An isoleucine on a strand of the target, an aegerolysin type hemolysin from Aspergillaceae, sits at the heart of this site, where the first and third helices of a 63-residue minibinder rest against it.

Target sequence: MKPTTICSFLLATGTALAMPAKRAEKPITISGLFASQIDQQGYITFKLNDPNYNDVTGANVIWHRPGSPLEGARTSDSAYYVQFPGGVNDISVFTLQLQRVNGTEKVSFTLNDNGSGHAPGTKWLCNTETGTQTVKKCHYDGDITL

Starting binder: QYYSKKEMKKYIDYLEKQIKKRKVSKEALKAFDKLKSKFEKVKNDDDMYEVLSLYINVLKLLQ

Here is the predicted structure of the unmutated complex.
Amino acid sequence: MKPTTICSFLLATGTALAMPAKRAEKPITISGLFASQIDQQGYITFKLNDPNYNDVTGANVIWHRPGSPLEGARTSDSAYYVQFPGGVNDISVFTLQLQRVNGTEKVSFTLNDNGSGHAPGTKWLCNTETGTQTVKKCHYDGDITL
Amino acid sequence: QYYSKKEMKKYIDYLEKQIKKRKVSKEALKAFDKLKSKFEKVKNDDDMYEVLSLYINVLKLLQ
Repeated sequence: MKPTTICSFLLATGTALAMPAKRAEKPITISGLFASQIDQQGYITFKLNDPNYNDVTGANVIWHRPGSPLEGARTSDSAYYVQFPGGVNDISVFTLQLQRVNGTEKVSFTLNDNGSGHAPGTKWLCNTETGTQTVKKCHYDGDITL
Repeated sequence: QYYSKKEMKKYIDYLEKQIKKRKVSKEALKAFDKLKSKFEKVKNDDDMYEVLSLYINVLKLLQ
């Protein structure tokens, strides 16, 4: 008969309960977040700094149809998947998700221009230029701290 | 694995069709030639990151 269940449970539970609940101690910073869209094509670029891993990298994401970007989009060092839950149909509103390739870290945030930036506190600033083609360009005012 | 070369070729071919349909600047044509040249020499993920940067530069010049 093995009484290991009680000892293993109590020791593991006690140790786990004493540890901090956070997965990451230092916030991740997204900077230089910019997007542009012409017809069915677009791109998203940003820099990422994850001090928990001393990781400073960037992302270039492209597409040529409305919907999800290229399958397998990653940061340039391949440390993060760059994902878009719900796709990118309109760069005025979308969700960006970063998932560490070799870990469990996952963060997401929603970008919303709040109807062309009229709402107070809007940080996702979009502008539409009309000419031979309609071009929408958006940028985040400042950094995103996750 | 970063972007696959097969998928990136589809994007470059699509971009080439757009350029041929439009009157584009000499600068955009030069940037597109540079993109194609680098893509043919892609060997690794660092090269592919540069290809993506060159692709985005062509898009900027078409705007």

All structures and changes in binding here are computer predictions, untested at the bench. Each round alters the baseline, the best design so far, and replacements carry forward only where stated. Residues belong to the binder unless marked as the target's.

Problem: What does L52E, in helix 3, do?

Solution: Computed binding goes down. L52 lies against target I62; glutamate keeps that contact and reaches target N60, but M8 loses touch with target I62. A charge is probably costly beside this hydrophobic side chain.

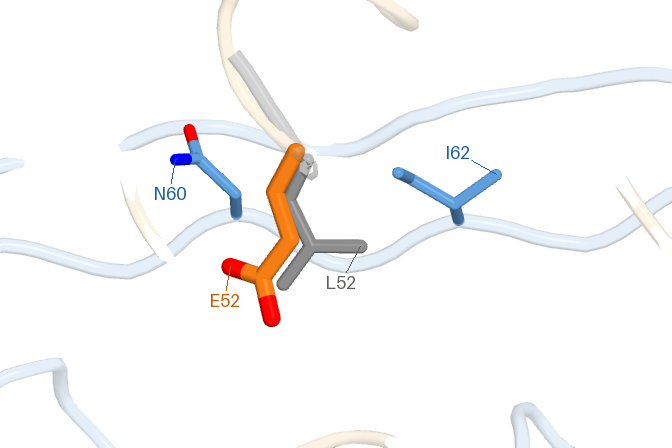
L52E beside target N60 and I62, with the old side chain gray, the new one orange and target residues blue. In every panel, a dashed line is a polar contact in that particular model; some don't hold up in repeat predictions, and the text doesn't count them.

Problem: How do Y11L in helix 1, L52W and Y55V in helix 3, and the terminal Q63S fare together?

Solution: The variant is expected to be a much weaker binder. Y11, L52 and Y55 originally gather around target I62, while Q63 hydrogen-bonds to target S36. The variant cannot be placed reliably, so disruption of that cluster is only a plausible cause.

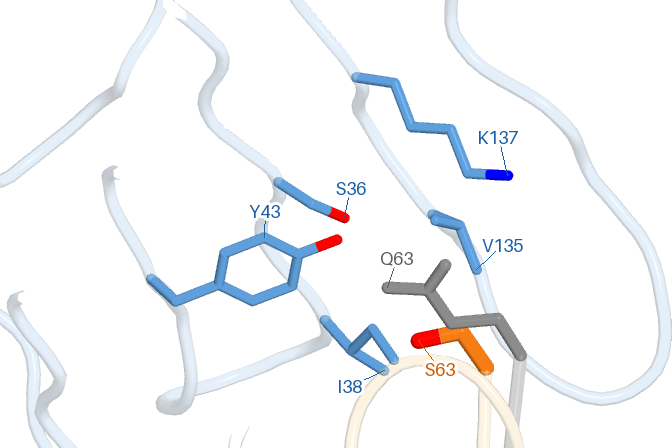
Q63S, overlaid on the baseline pose, near target S36, I38 and V135.

Problem: What if L52E is paired with L62I, also in helix 3?

Solution: By the model, binding is less likely. E52 now touches target N60 in place of target I62, and position 62 loses its faint contact with target Q133. Glutamate again seems a poor substitute for leucine.

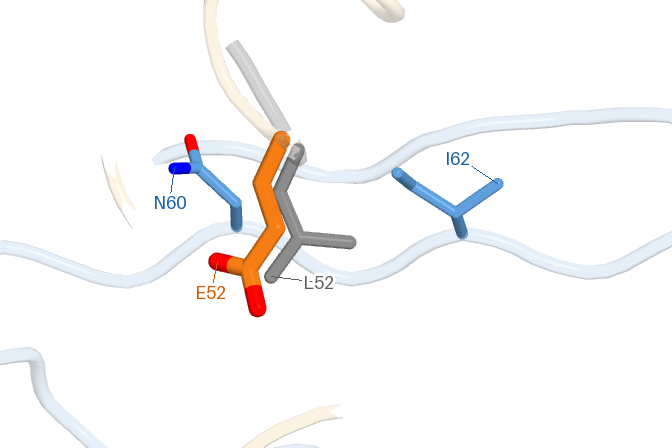
L52E with target N60 and I62.

Problem: What follows from S53D and I56M in helix 3?

Solution: A weaker binder is expected, and it sits differently. The hydrogen bond from S53 to target N60 disappears. Where I56 lies against target Y43, N60 and I62, methionine meets target I38, G42 and Y43. Either replacement could drive the shift.

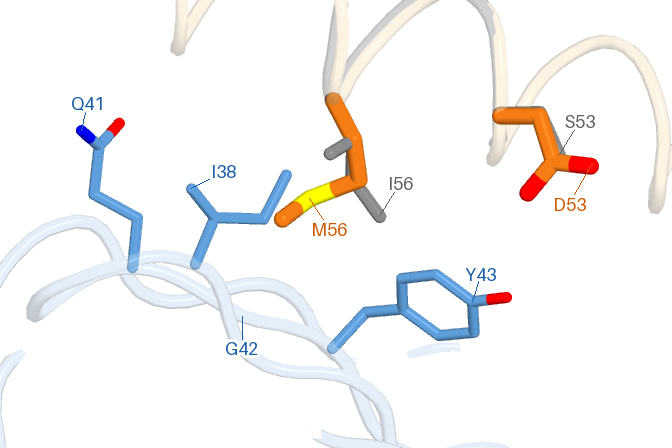
I56M and S53D near target I38, G42 and Y43, with the old binder overlaid on the new pose.

Problem: How does the design respond to loop replacements Y3L and R22F with helical replacements E7K and K60R?

Solution: Computed binding falls. K7 turns a like-charge pairing with target E71 into a salt bridge, and R60 adds contact with target F34. However, the hydrogen bonds from Y3 to the target N60 backbone and from R22 to target Q133 vanish, and M8 and Y11 leave target I62. These losses apparently outweigh the salt bridge.

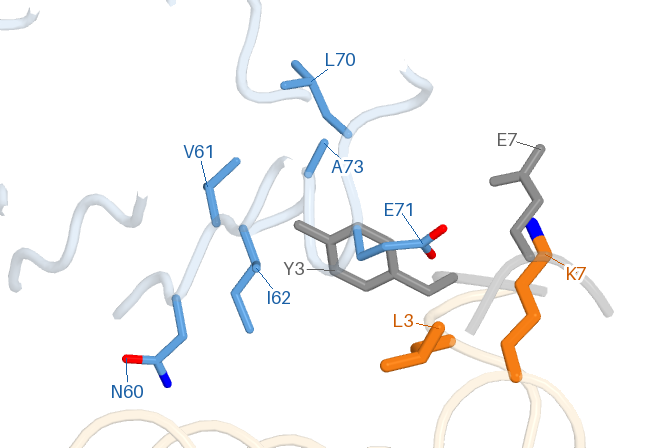
Y3L and E7K near target N60, L70, E71 and A73.

Problem: What comes of Y3V, the helix 1 replacements Y11W and Q18R, and L59V in helix 3?

Solution: The model makes binding far less likely. In the baseline, Y3 and Y11 share target L70, and L59 leans on target Y43. Valines may be too short and tryptophan too bulky, but there is no dependable pose to check.

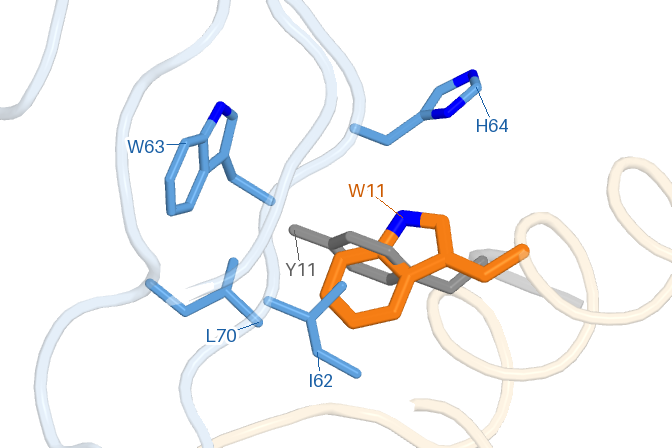
Y11W with target I62, W63, H64 and L70.

Problem: Where do Y11R and K60I lead?

Solution: They give what is expected to be a weaker binder. The Y11 ring covers target I62, W63, H64 and L70, and K60 rests on target Y43. The new contacts are uncertain, though flexible, charged arginine seems ill suited to replacing that ring.

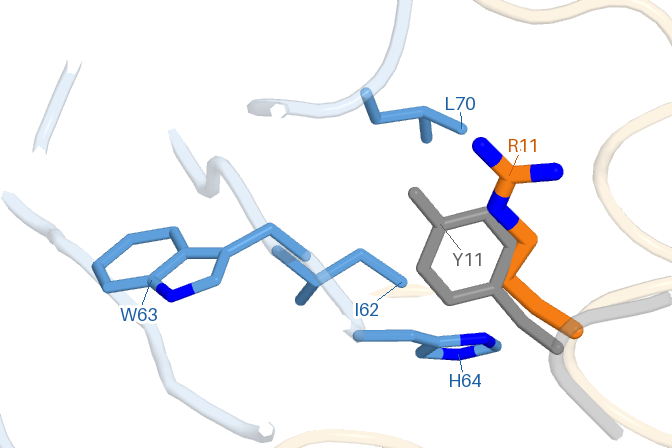
Y11R with target I62, W63, H64 and L70.

Problem: What is the effect of Y55L alone?

Solution: Computed binding drops. Leucine still touches target I62 but cannot make tyrosine's hydrogen bond to target Q41. Y11 gains a bond to the target W63 backbone, apparently too little to offset the missing ring and hydroxyl.

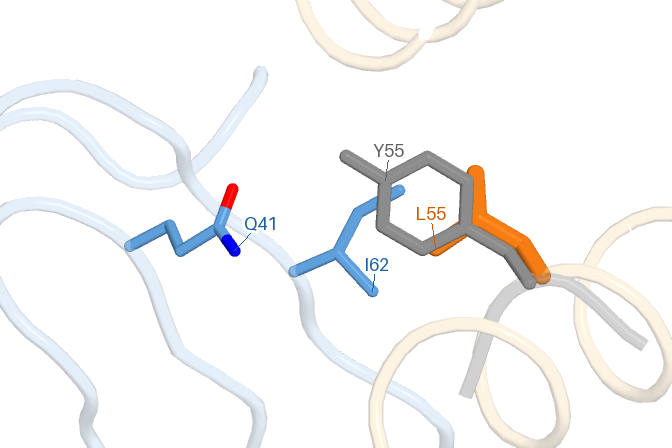
Y55L beside target Q41 and I62.

Problem: What happens when Y3L joins Y49W, Y55R and K60N in helix 3?

Solution: The variant is far less likely to bind, by the model. The original tyrosines meet target L70 from position 3, target N60 and S76 from 49, and target Q41 and I62 from 55. Replacing them together may strip away too much packing, but no trustworthy arrangement emerges to show the cause.

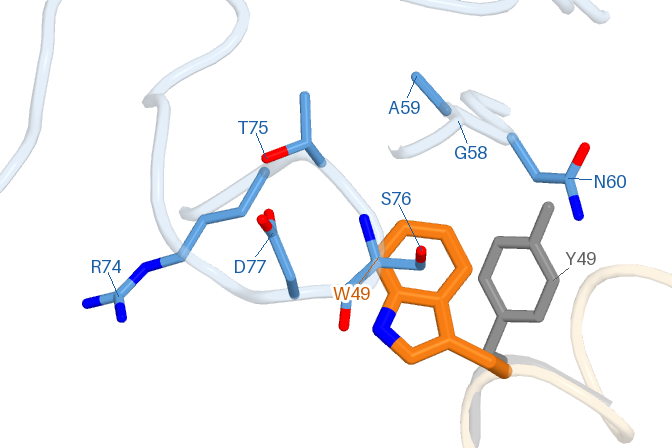
Y49W, overlaid on the baseline pose, near target G58, A59, N60 and S76.

Problem: What does Y14E, in helix 1, do?

Solution: Computed binding is about level, and the baseline keeps Y14. Tyrosine touches target Q41 and H64; glutamate retains only the latter, while Q18 picks up a hydrogen bond to target Q41. This ring appears dispensable.

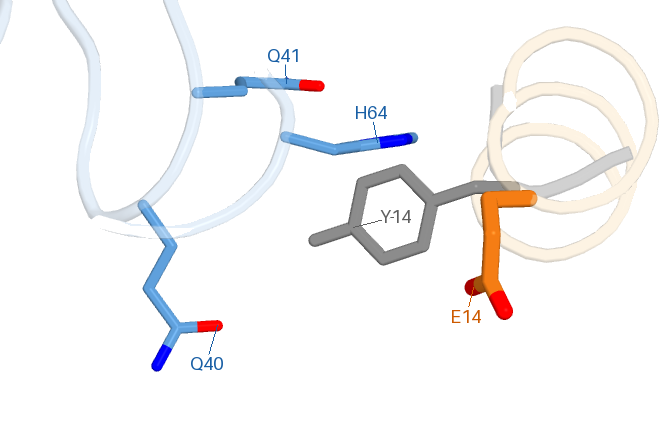
Y14E near target Q40, Q41 and H64.

Problem: How does Y2M, in the opening loop, fare with Y11F, Y14R and L59M?

Solution: Computed binding goes up, and all four enter the baseline. F11 keeps a ring against target I62, W63 and H64, R14 still touches target H64, and position 2 moves from target R74 to S76. M59 spreads beyond target Y43 to Q41 and G42. Meanwhile Y3 settles against target I62 and hydrogen-bonds to its backbone. Fuller coverage of the strands may explain the gain, though no single replacement can be credited.

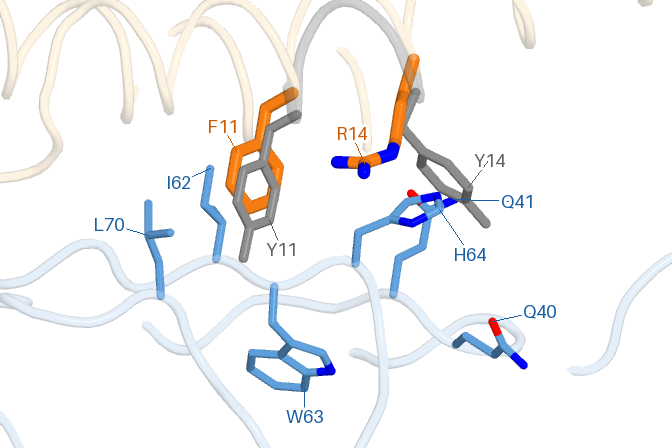
Y11F and Y14R with target Q41, I62, W63, H64 and L70.

Problem: What is the effect of Y49N alone?

Solution: The design is expected to be a stronger binder and becomes the baseline. Tyrosine lies across target G58, A59, N60 and S76; the smaller asparagine touches only target S76 and hydrogen-bonds to its backbone. That bond seems to outweigh the lost packing, even as M2 leaves target S76 and S53 loses its bond to target N60.

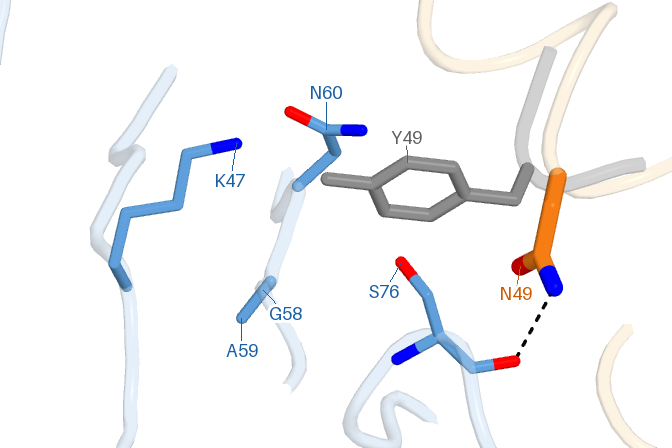
Y49N near target G58, A59, N60 and S76.

Problem: What follows from F11M and N49A?

Solution: Binding becomes less likely, by the model. Methionine reaches the same target residues as phenylalanine, but without a flat ring. Alanine stays against target S76 yet cannot supply the side-chain hydrogen bond. Either loss could be responsible.

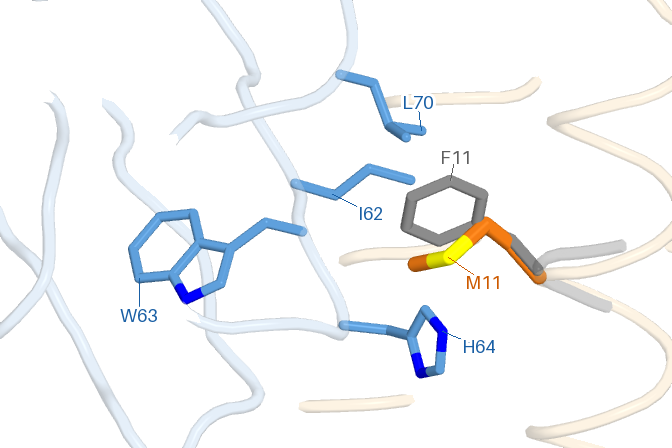
F11M with target I62, W63, H64 and L70.

Problem: Where do M2W, R22Y, L52A and S53A lead?

Solution: Computed binding falls sharply. W2 rests on target R74 as methionine does, and Y22 trades a hydrogen bond to target Q133 for packing against target T132 and Q133. Position 53 only grazes target N60 either way. A52 no longer reaches target I62, a likely cause given the result of L52E, though it is not isolated here.

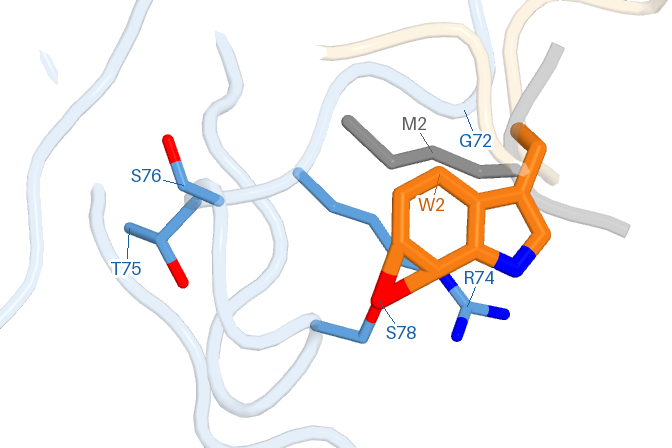
M2W near target R74, T75 and S76.

Problem: What comes of E7Q with I56T?

Solution: A much weaker binder is expected. Q7 removes the like-charge pairing with target E71, but also gives up a hydrogen bond to that residue's backbone and contact with target L70 and E71. T56 hydrogen-bonds to target N60 while losing target I62, and Y55 gains a bond to target Q41. The new polar contacts apparently cannot make up for what is lost.

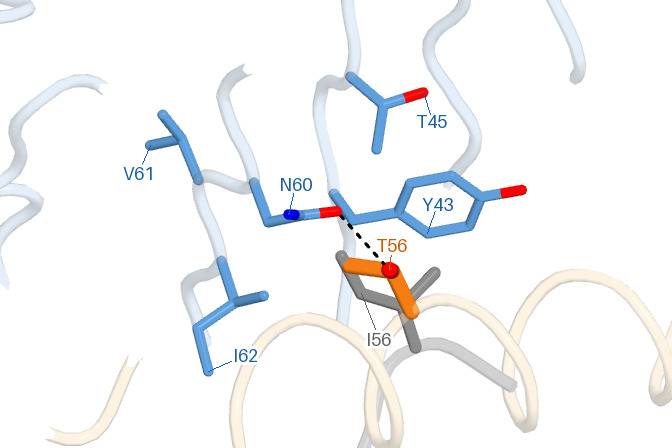
I56T with target Y43, T45, N60 and I62.

Problem: How does the design respond to Q18L and R22Y?

Solution: It is more likely to bind, by the model, and both replacements are kept. L18 exchanges a hydrogen bond to target Q41 for packing against target I38, D39 and Q41, while Y22 again lies on target T132 and Q133 in place of arginine's bond. R14 gains a backbone hydrogen bond with target Q41, and M59 reaches target I38. Broader packing seems to suit this edge of the site, although neither replacement is tested alone.

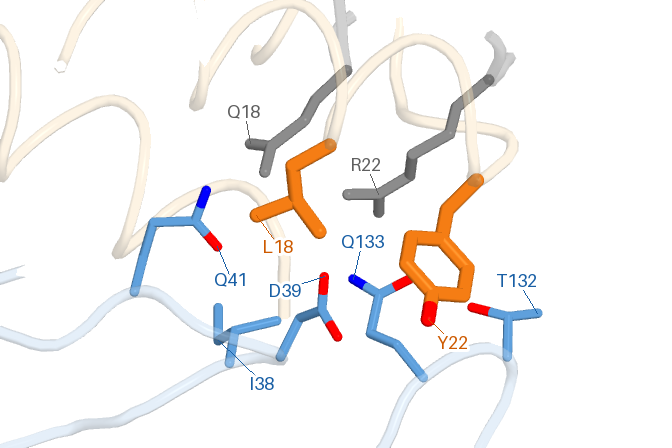
Q18L and R22Y near target I38, D39, Q41, T132 and Q133.

This last baseline is the best design overall. It carries Y2M, Y11F, Y14R, Q18L, R22Y, Y49N and L59M, and is expected to be a far stronger binder than the start.

Final binder: QMYSKKEMKKFIDRLEKLIKKYKVSKEALKAFDKLKSKFEKVKNDDDMNEVLSLYINVMKLLQ

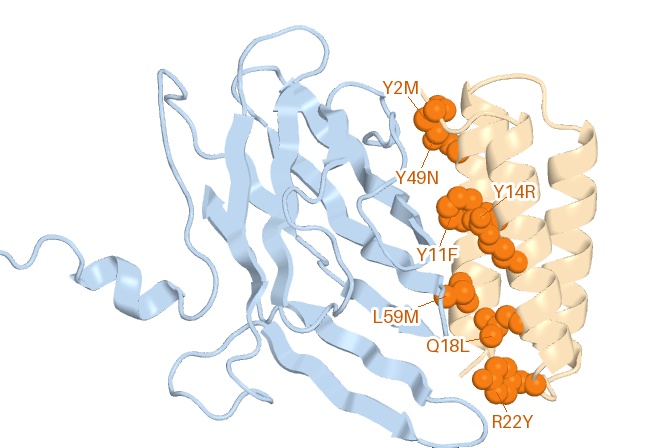
The final complex, with the target pale blue, the binder pale orange and side chains that differ from the start as orange spheres.

The predictions favor a binder that surrounds target I62 with nonpolar surface: aromatic rings at positions 3, 11 and 55, with M8, L52 and I56. Position 11 can do without its hydroxyl, and position 14 tolerates either charge. Around this core, they favor asparagine at 49 to bond with the target S76 backbone and, on evidence from combined replacements, methionine at 59 over target Y43, leucine at 18 by target I38 and tyrosine at 22 by target T132 and Q133. The final model also has a salt bridge from K21 to target D39.

The predictions argue most directly against a negative charge at 52 and leucine in place of tyrosine at 55. Less directly, they discourage removing the rings at 3 and 11, or any replacement at 52 or 56 that lets go of target I62, even in exchange for a new hydrogen bond.